Target, PKD domain-containing protein from Sphingobacterium: MKLLKLILPMAFIGLSSCGKTEESIVDCLGESFLTNVEHSASAENVKTINFTVGHSGEQQLNNSIKWNFGDGAQQTVTGKSANHTYAQAGVYNAIATVTTSGGCTFDVKETVNVQ
Starting antibody, heavy then light variable domain, each numbered straight along its own chain: VH: EVQLVQSGAEVKKPGASVKVSCKASGYTFTNHVMYWVRQAPGQGLEWIGEIDPDNGLTNFNEKFKSRATLTVDTSTSTAYLELSSLRSEDTAVYYCARLFFEDYWGQGTLVTVSS VL: DIQMTQSPSSLSASVGDRVTITCKASQNIGENVAWFQQKPGKAPKGLIYSADELESGVPSRFSGSGSGTDFTLTISSLQPEDFATYYCQQSFGGLWTFGQGTKVEIK

Here is the predicted structure of the unmutated complex.
Amino acid sequence: MKLLKLILPMAFIGLSSCGKTEESIVDCLGESFLTNVEHSASAENVKTINFTVGHSGEQQLNNSIKWNFGDGAQQTVTGKSANHTYAQAGVYNAIATVTTSGGCTFDVKETVNVQ
Amino acid sequence: EVQLVQSGAEVKKPGASVKVSCKASGYTFTNHVMYWVRQAPGQGLEWIGEIDPDNGLTNFNEKFKSRATLTVDTSTSTAYLELSSLRSEDTAVYYCARLFFEDYWGQGTLVTVSS
Amino acid sequence: DIQMTQSPSSLSASVGDRVTITCKASQNIGENVAWFQQKPGKAPKGLIYSADELESGVPSRFSGSGSGTDFTLTISSLQPEDFATYYCQQSFGGLWTFGQGTKVEIK
Repeated sequence: MKLLKLILPMAFIGLSSCGKTEESIVDCLGESFLTNVEHSASAENVKTINFTVGHSGEQQLNNSIKWNFGDGAQQTVTGKSANHTYAQAGVYNAIATVTTSGGCTFDVKETVNVQ
Repeated sequence: EVQLVQSGAEVKKPGASVKVSCKASGYTFTNHVMYWVRQAPGQGLEWIGEIDPDNGLTNFNEKFKSRATLTVDTSTSTAYLELSSLRSEDTAVYYCARLFFEDYWGQGTLVTVSS
Repeated sequence: DIQMTQSPSSLSASVGDRVTITCKASQNIGENVAWFQQKPGKAPKGLIYSADELESGVPSRFSGSGSGTDFTLTISSLQPEDFATYYCQQSFGGLWTFGQGTKVEIK
């Protein structure tokens, strides 16, 4: 069974929607709720993590996603998949910053326990 | 009227460097990743790399990583590809592109490397 | 490195035909596939991204499908302006590979 983790930053949503109507804010909350990140470790190296963004909302995701991997590394990637190799074992909070065709921008957090 | 206008054709000798420019207009330059793709005569497409003008982060095809440099000048909305240590196999048309829900391509820059 | 193998390498079809082009990845890449069209003497044009999402302004006769390793571009009713070479492209892990291309010729 896949664990669906959605992070809905309340303060983020209010601030990110500055100048938008209540209807637009609700739409972006919905898109954020329907967006998740999953991860898996590489078979070749347990410290290499593949992250995958899933989205079931009605708006299209933009094809590039900004990543902060929680260890100081950042990357902007094309597509819904990013690979990152952590130098040390530990617990990290990876953050994907996603934009949508309707003008929404939100963060999705995925906690990863690197072996 | 999004446009990507590239610098003109270049003829180079092996071992030289080339710097191709790609001037963007009609959109907010820092909102979109700039991609670089090349095509040797009679061959398929080959990805070189990409740069996010918002943060300067890059991704490269490993084949080019040691020889390619991607930069942007946000004040002129211009992206640059520099390829060093040129070989005859680098003879190709070089394209810049904005690939994001709507795609736009530069007109291409022919780089010819001959002794 | 992830390889993308397209089939067929070329085909001939008539206006109105249904055309199917396939692309096989050397490993599971989820839905991280795009399709590009290139006409002779022109820059490529994006058609599909995320396996099945149509680019803005692309005619609805183009569709994409697939997940994992097997992907398909379909043209439901071939038009004269669809004569081109088509490329699949994977972006798994943020790194790209193109397929070798499929040339579509109009009879």
All the structures and binding effects below are computed estimates, and only experiments could confirm them.

### Light S91V

The starting design is the first working design. What happens when S91, in the light chain's CDR-L3, becomes valine?

The mutant ranks far worse, so S91 stays. In the working design, this small serine rests against the target's T78. For V91 the model finds no placement it can trust, so its new contacts can't be described. Valine is bulkier than serine and has no hydroxyl; perhaps the extra bulk is poorly tolerated in this setting, though the contacts alone don't prove it.

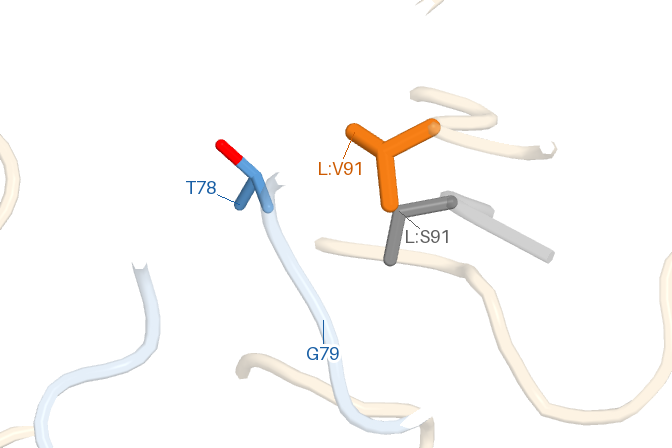
Close-up of light S91V, with the old side chain in gray, the new one in orange and the target's T78 and G79 in blue. These views use one predicted model apiece and draw its polar contacts as dashes; some don't hold up in repeat predictions, and the text doesn't count them.

### Heavy D52Q + heavy D54Q + light S91T

Can two CDR-H2 aspartates become glutamines while light S91 becomes threonine?

A large predicted loss follows, and the working design is unchanged. There, heavy D52 hydrogen-bonds to the target's T76 and lies against it, while heavy D54 forms a salt bridge with K66. Glutamine is polar but uncharged, so Q54 can't keep that salt bridge. This probably contributes, but the three edits arrive together and their shares can't be separated. The modelled pose is too uncertain to show what replaces the old contacts.

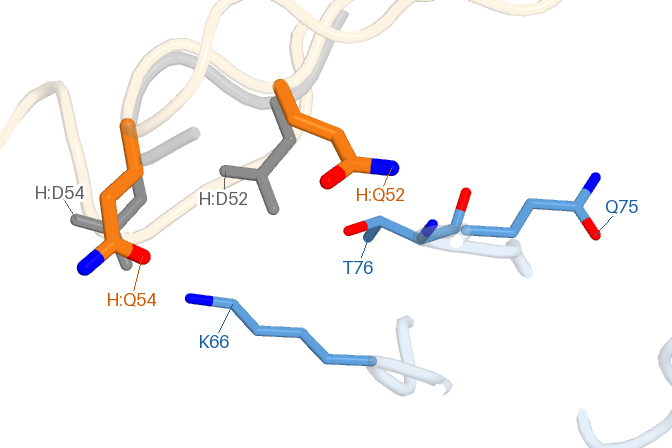
Close-up of heavy D52Q and heavy D54Q, with the mutant laid onto the working design's pose, near the target's K66, Q75 and T76.

### Heavy L57H + light G93H + light G94M

What if CDR-H2 gives up a leucine for histidine, and two neighboring CDR-L3 glycines gain side chains?

Predicted affinity falls steeply, and none of the edits is kept. Heavy L57 normally covers the target's Q74 and Q75. Light G93 and G94 both hydrogen-bond through their backbones to S81. Glycine has no side chain, so histidine and methionine add bulk right where the light chain's backbone meets the target. That may disturb the fit, but the mutant has no reliable pose, and the heavy-chain edit could matter too.

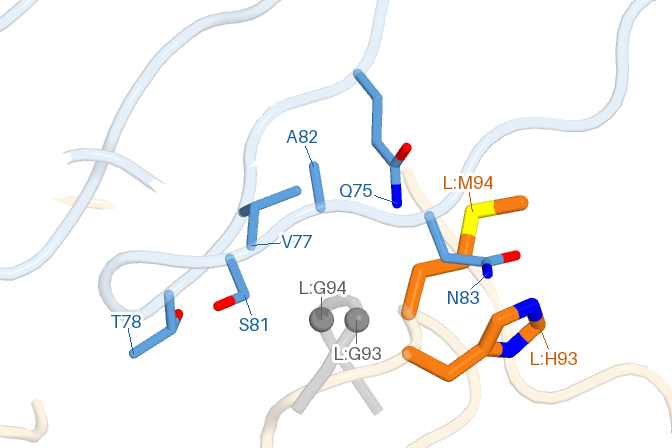
Close-up of light G93H and light G94M, with the target's Q75, V77, T78, S81, N83 and A82.

### Light S91K

How does a long, positively charged lysine do at light position 91?

It is predicted to bind far worse, leaving serine in the working design. S91 makes a compact contact with the target's T78; the model can't settle where K91 goes. Lysine is much larger than serine and brings a charge. Its size is a plausible problem, in line with the result for valine at this position, but the missing pose leaves that as an inference.

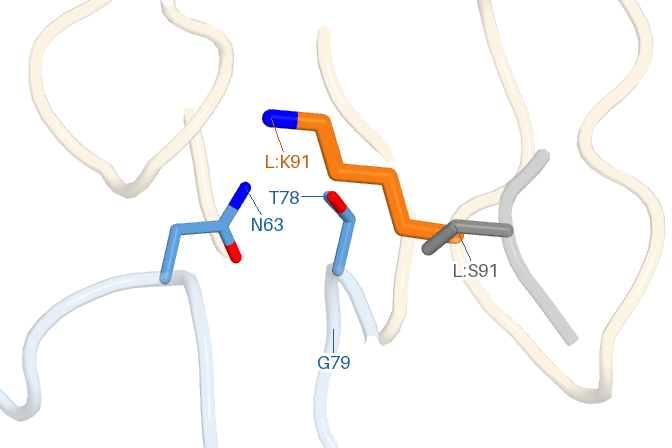
Close-up of light S91K, with the mutant laid onto the working design's pose, near the target's N63, T78 and G79.

### Heavy F101R

Can arginine stand in for F101, an aromatic residue in the heavy chain's CDR-H3?

This mutant also ranks far worse, and F101 remains. The phenylalanine lies against the target's Q60. Arginine is long enough to reach outward, but it trades a nonpolar ring for a flexible, charged chain. Losing that ring is a likely reason for the drop. No trustworthy placement of R101 is available, so whether it finds any partner is unknown.

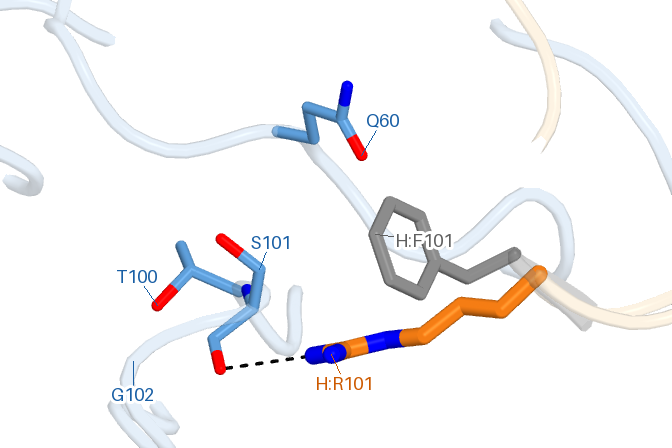
Close-up of heavy F101R, with the target's Q60, T100, S101 and G102.

### Heavy L57F + heavy F100V + light S50I

What does a three-way reshuffle of nonpolar bulk do, with phenylalanine in CDR-H2, valine in CDR-H3 and isoleucine in CDR-L2?

Predicted binding drops sharply, and all three edits are set aside. Before them, heavy L57 covers the target's Q74 and Q75, heavy F100 sits against N62, and light S50 only grazes N63 and K80. Valine offers less surface than phenylalanine, which may weaken the CDR-H3 contact. Still, the group can't say which edit does the harm, and the modelling gives no dependable new contacts.

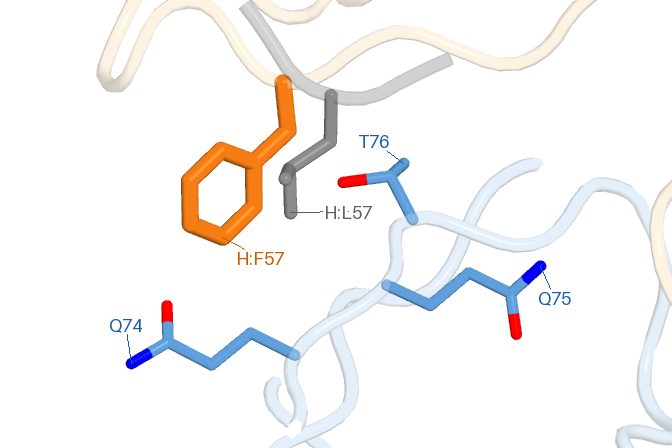
Close-up of heavy L57F, with the target's Q74, Q75 and T76.

### Heavy D52G + light Y49F + light F92Y

What if heavy D52 loses its side chain, light Y49 loses a hydroxyl and light F92 gains one?

The result is another large predicted loss, so the working design stands. Heavy D52 hydrogen-bonds to the target's T76, light Y49 rests on N63, and light F92 sits against N50 and S81. Glycine has no side chain with which to replace the aspartate's hydrogen bond. That is a reasonable suspect, though the two aromatic edits came along and no confident pose separates them.

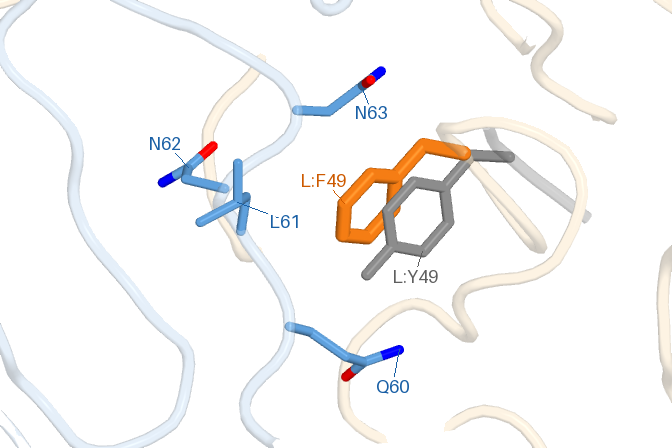
Close-up of light Y49F, with the target's Q60, L61, N62 and N63.

### Heavy D52V + light Y49F + light S50T

Does D52 do any better as valine, alongside light Y49F and light S50T?

No: the mutant is predicted to bind much worse, and the aspartate is retained. Heavy D52 both touches the target's T76 and hydrogen-bonds to it. Valine could still offer surface, but its side chain can't hydrogen-bond. The loss fits a need for polarity here, without proving it, because Y49F and S50T changed at the same time. Where the new side chains rest is not resolved.

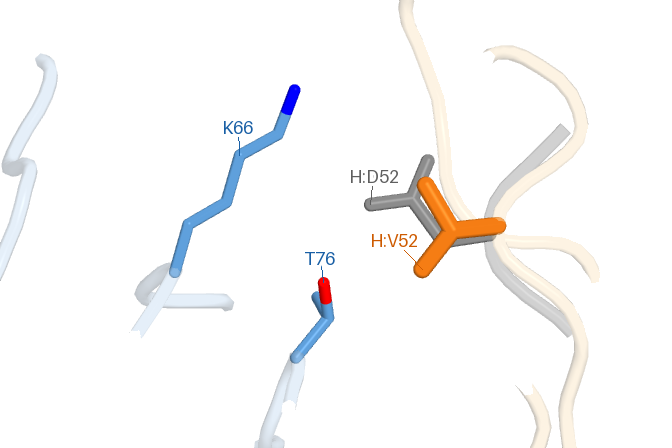
Close-up of heavy D52V, with the mutant laid onto the working design's pose, near the target's K66 and T76.

### Light S50K + light S91N + light F92R

What happens when the light chain takes on two positive charges, at positions 50 and 92, plus an asparagine at 91?

Affinity is predicted to fall a long way, and the working design keeps all three original residues. Light S50 lightly brushes the target's N63 and K80, S91 meets T78, and F92 lies against N50 and S81. K80 is itself positive, so a lysine nearby risks repulsion. That is only one possible cause among three edits, and the mutant's own contacts remain undefined.

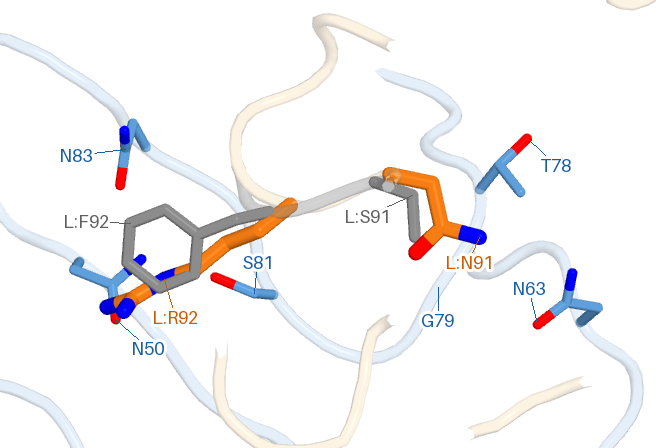
Close-up of light F92R and light S91N, with the mutant laid onto the working design's pose, near the target's N50, N63, T78, G79, S81 and N83.

### Heavy F101S + light N32S + light G94Y

Can F101 shrink to serine while light N32 also becomes serine and light G94 becomes tyrosine?

The combination ranks far below the working design, which is not altered. Heavy F101 touches the target's Q60, light N32 hydrogen-bonds to the backbone of K80, and light G94 pairs backbone to backbone with S81. Serine gives up nearly all of phenylalanine's nonpolar surface, a probable cost. Tyrosine's bulk at 94 could be another, and the unresolved pose doesn't distinguish them.

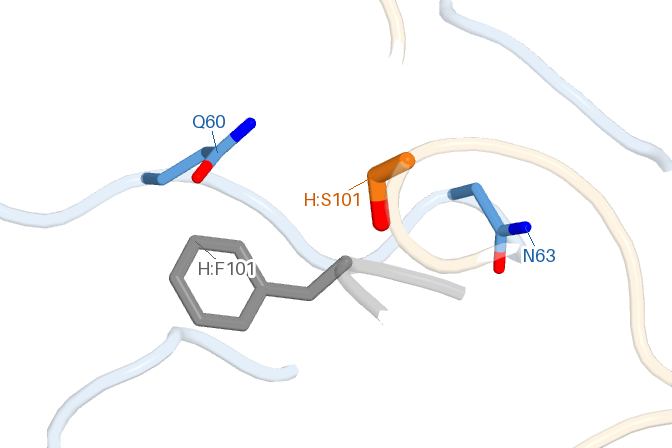
Close-up of heavy F101S, with the target's Q60 and N63.

### Heavy F100T

How does the neighboring CDR-H3 phenylalanine, F100, respond to becoming threonine on its own?

The mutant ranks worse, a plain loss rather than a drastic one, and F100 stays. Its ring rests against the target's N62. Threonine is smaller and more polar, so it probably covers less of that surface. Because this is the only edit, the predicted loss belongs to position 100, even though T100's exact placement is uncertain.

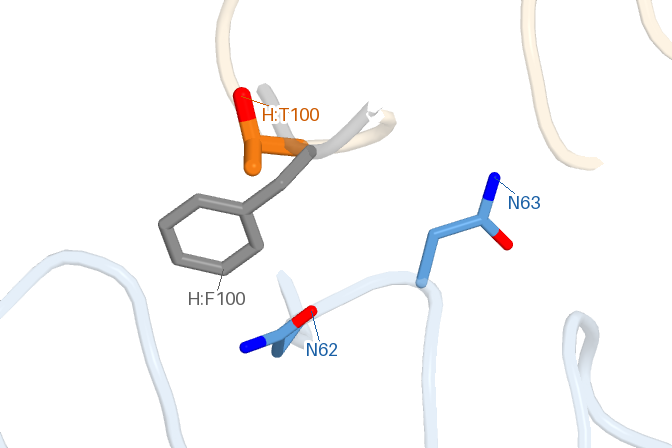
Close-up of heavy F100T, with the target's N62 and N63.

### Light G94Q

What does a single glutamine do at light G94, with nothing else changed?

Predicted binding becomes far worse, so glycine remains. G94 meets the target through a backbone-to-backbone hydrogen bond with S81. Glutamine keeps a backbone but adds a sizable side chain, which probably crowds this close contact. The modelling can't confirm whether the bond survives. The single edit does show that the predicted penalty comes from this position.

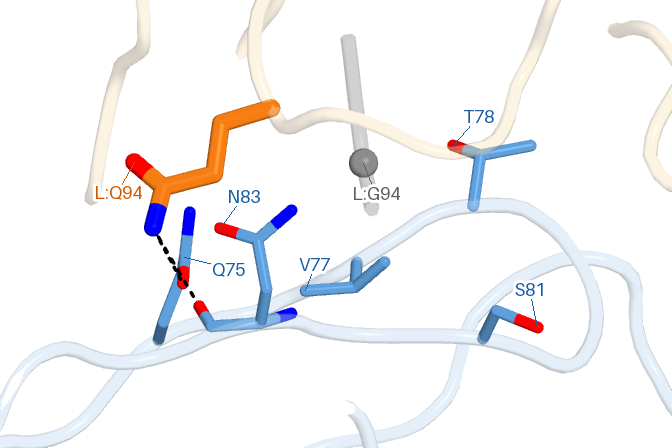
Close-up of light G94Q, with the target's Q75, V77, T78, S81 and N83.

### Heavy Y35I + heavy L99Y + light S91H

What if heavy Y35 becomes isoleucine, heavy L99 becomes tyrosine and light S91 becomes histidine together?

This mutant ranks better, and all three edits enter the working design. Some contacts go: I35 and H91 make only slight contact with the target, where Y35 had hydrogen-bonded to T78, and light N32 and E53 let go of K80. Others arrive: Y99 hydrogen-bonds to N63 through its backbone, heavy E50 bonds to T78's backbone, heavy D54 also lies against K66, and heavy F100 reaches G79. This mixed exchange doesn't clearly explain the gain, and no single edit can claim it.

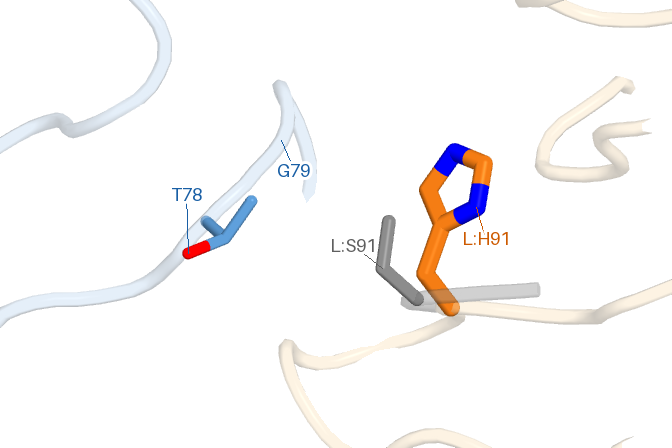
Close-up of light S91H, with the target's T78 and G79.

### Heavy Y99R + heavy F101V + light F92L

From this new working design, can Y99 become arginine while two phenylalanines become smaller nonpolar residues?

The prediction is a large loss, so the three recent edits stay and these are dropped. Heavy F101 now spans the target's Q60, L61 and N62, light F92 touches N50, and Y99's backbone bonds to N63. Valine and leucine remain nonpolar but lack aromatic rings, so reduced contact is a fair guess. Arginine's share can't be isolated, and no reliable pose helps.

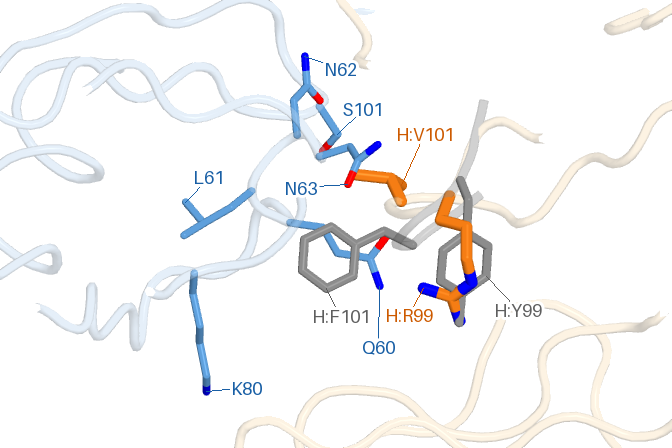
Close-up of heavy F101V and heavy Y99R, with the target's Q60, L61, N62, N63, K80 and S101.

### Light N32D

Does giving light N32, in CDR-L1, a negative charge change anything?

Hardly: the mutant ranks about level with the working design, and N32 is kept. Asparagine barely grazes the target's S81, whereas D32 hydrogen-bonds to S81 and to the backbone of K80. Meanwhile, heavy F100 leaves T78 and G79 for N62, and the target's S101 gains contact with heavy F101. The new bonds may be offset by these shifts, so more hydrogen bonds need not mean a better prediction.

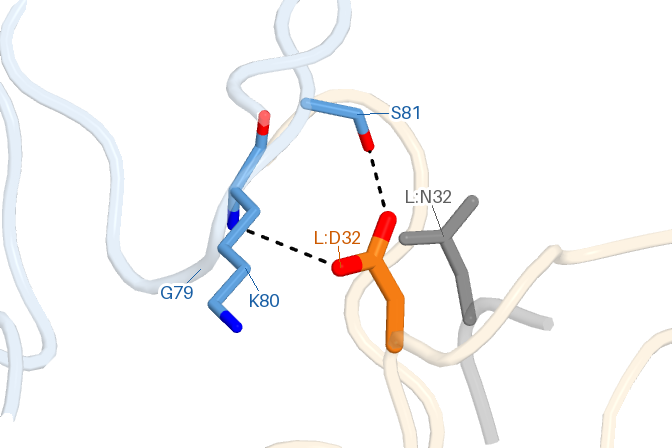
Close-up of light N32D, with the target's G79, K80 and S81.

### Heavy R98N + heavy Y99N + heavy F101Y

Can CDR-H3 absorb three edits at once, two to asparagine and one from phenylalanine to tyrosine?

Predicted affinity is essentially unchanged, and the working design keeps its own residues. Y101 loses F101's contact with the target's Q60, L61 and N62, while N99 hydrogen-bonds to N63 through its side chain. Elsewhere, heavy H32 bonds to N62 and heavy V33's backbone to S64, but heavy D54 no longer lies against K66. New polar contacts perhaps compensate for lost surface; the individual effects stay hidden.

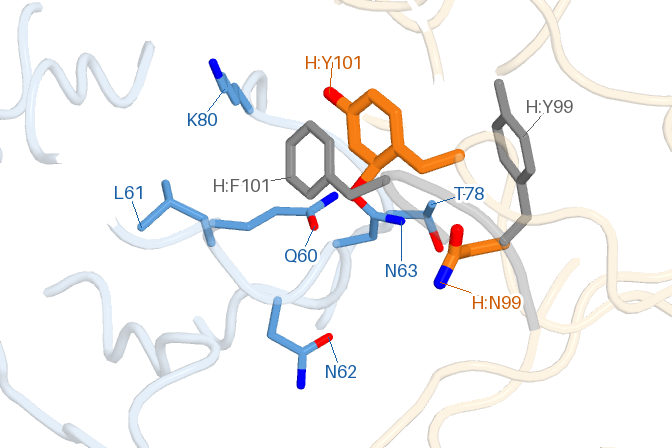
Close-up of heavy F101Y and heavy Y99N, with the target's Q60, L61, N62, N63, T78 and K80.

### Light S50D

What does an aspartate do at light position 50, in CDR-L2?

It brings a predicted gain, and S50D joins the working design. Serine only skims the target's K80, while D50 forms a salt bridge with it. Opposite charges attract, so this is a natural explanation, and with no other edit present the improvement can be assigned to this position.

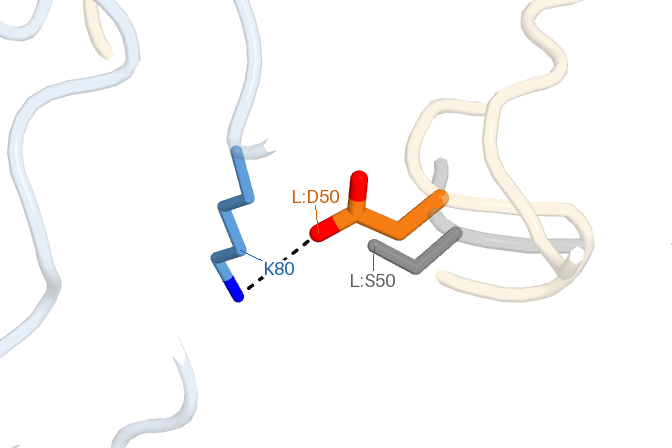
Close-up of light S50D, with the target's K80.

### The best design and what the target wants

The last working design is the best overall, and it ranks far better than the start. It carries heavy Y35I + L99Y and light S50D + S91H: VH: EVQLVQSGAEVKKPGASVKVSCKASGYTFTNHVMIWVRQAPGQGLEWIGEIDPDNGLTNFNEKFKSRATLTVDTSTSTAYLELSSLRSEDTAVYYCARYFFEDYWGQGTLVTVSS VL: DIQMTQSPSSLSASVGDRVTITCKASQNIGENVAWFQQKPGKAPKGLIYDADELESGVPSRFSGSGSGTDFTLTISSLQPEDFATYYCQQHFGGLWTFGQGTKVEIK

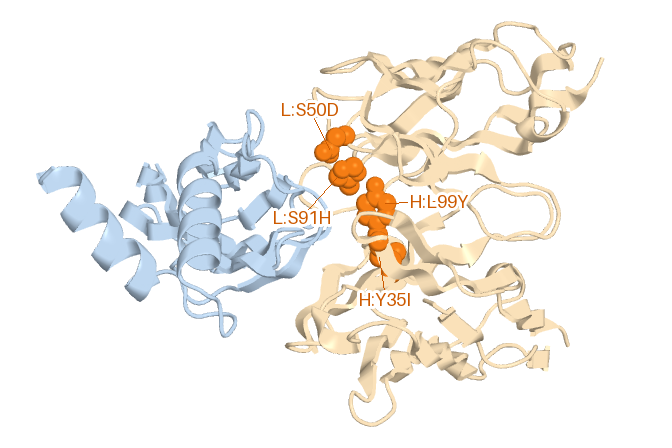
The whole final complex, with the target in pale blue, the binder in pale orange and the side chains that differ from the start as orange spheres.

The predictions, with moderate confidence in the final interface, favor acids facing the target's lysines. Light D50 meets K80, and heavy D52 and D54 both pair with K66. Replacing D52 with glutamine, glycine or valine always accompanied a large loss, though never alone.

Heavy CDR-H3 favors aromatic surface. F100T is worse by itself and F101R far worse, while F101Y is tolerated only as part of a group. Heavy L57 supplies nonpolar cover for Q74 and Q75, and heavy N55 and N59 offer polar side chains to T76 and Q75, though neither asparagine was varied.

On the light chain, G94 is best left without a side chain: glutamine alone is strongly unfavorable, and the groups containing methionine or tyrosine also fail. G93 likewise works through its backbone, but was changed only in company. At position 91, valine and lysine are poor replacements for serine in the starting design; histidine appears in a better one, but only alongside two heavy-chain edits. F92 touches N50, and its replacements were never tested alone.

The edits to avoid, then, are bulk at light G94, loss of the aromatic rings at heavy F100 and F101, and, more tentatively, loss of the acids facing K66 or added positive charge near K80.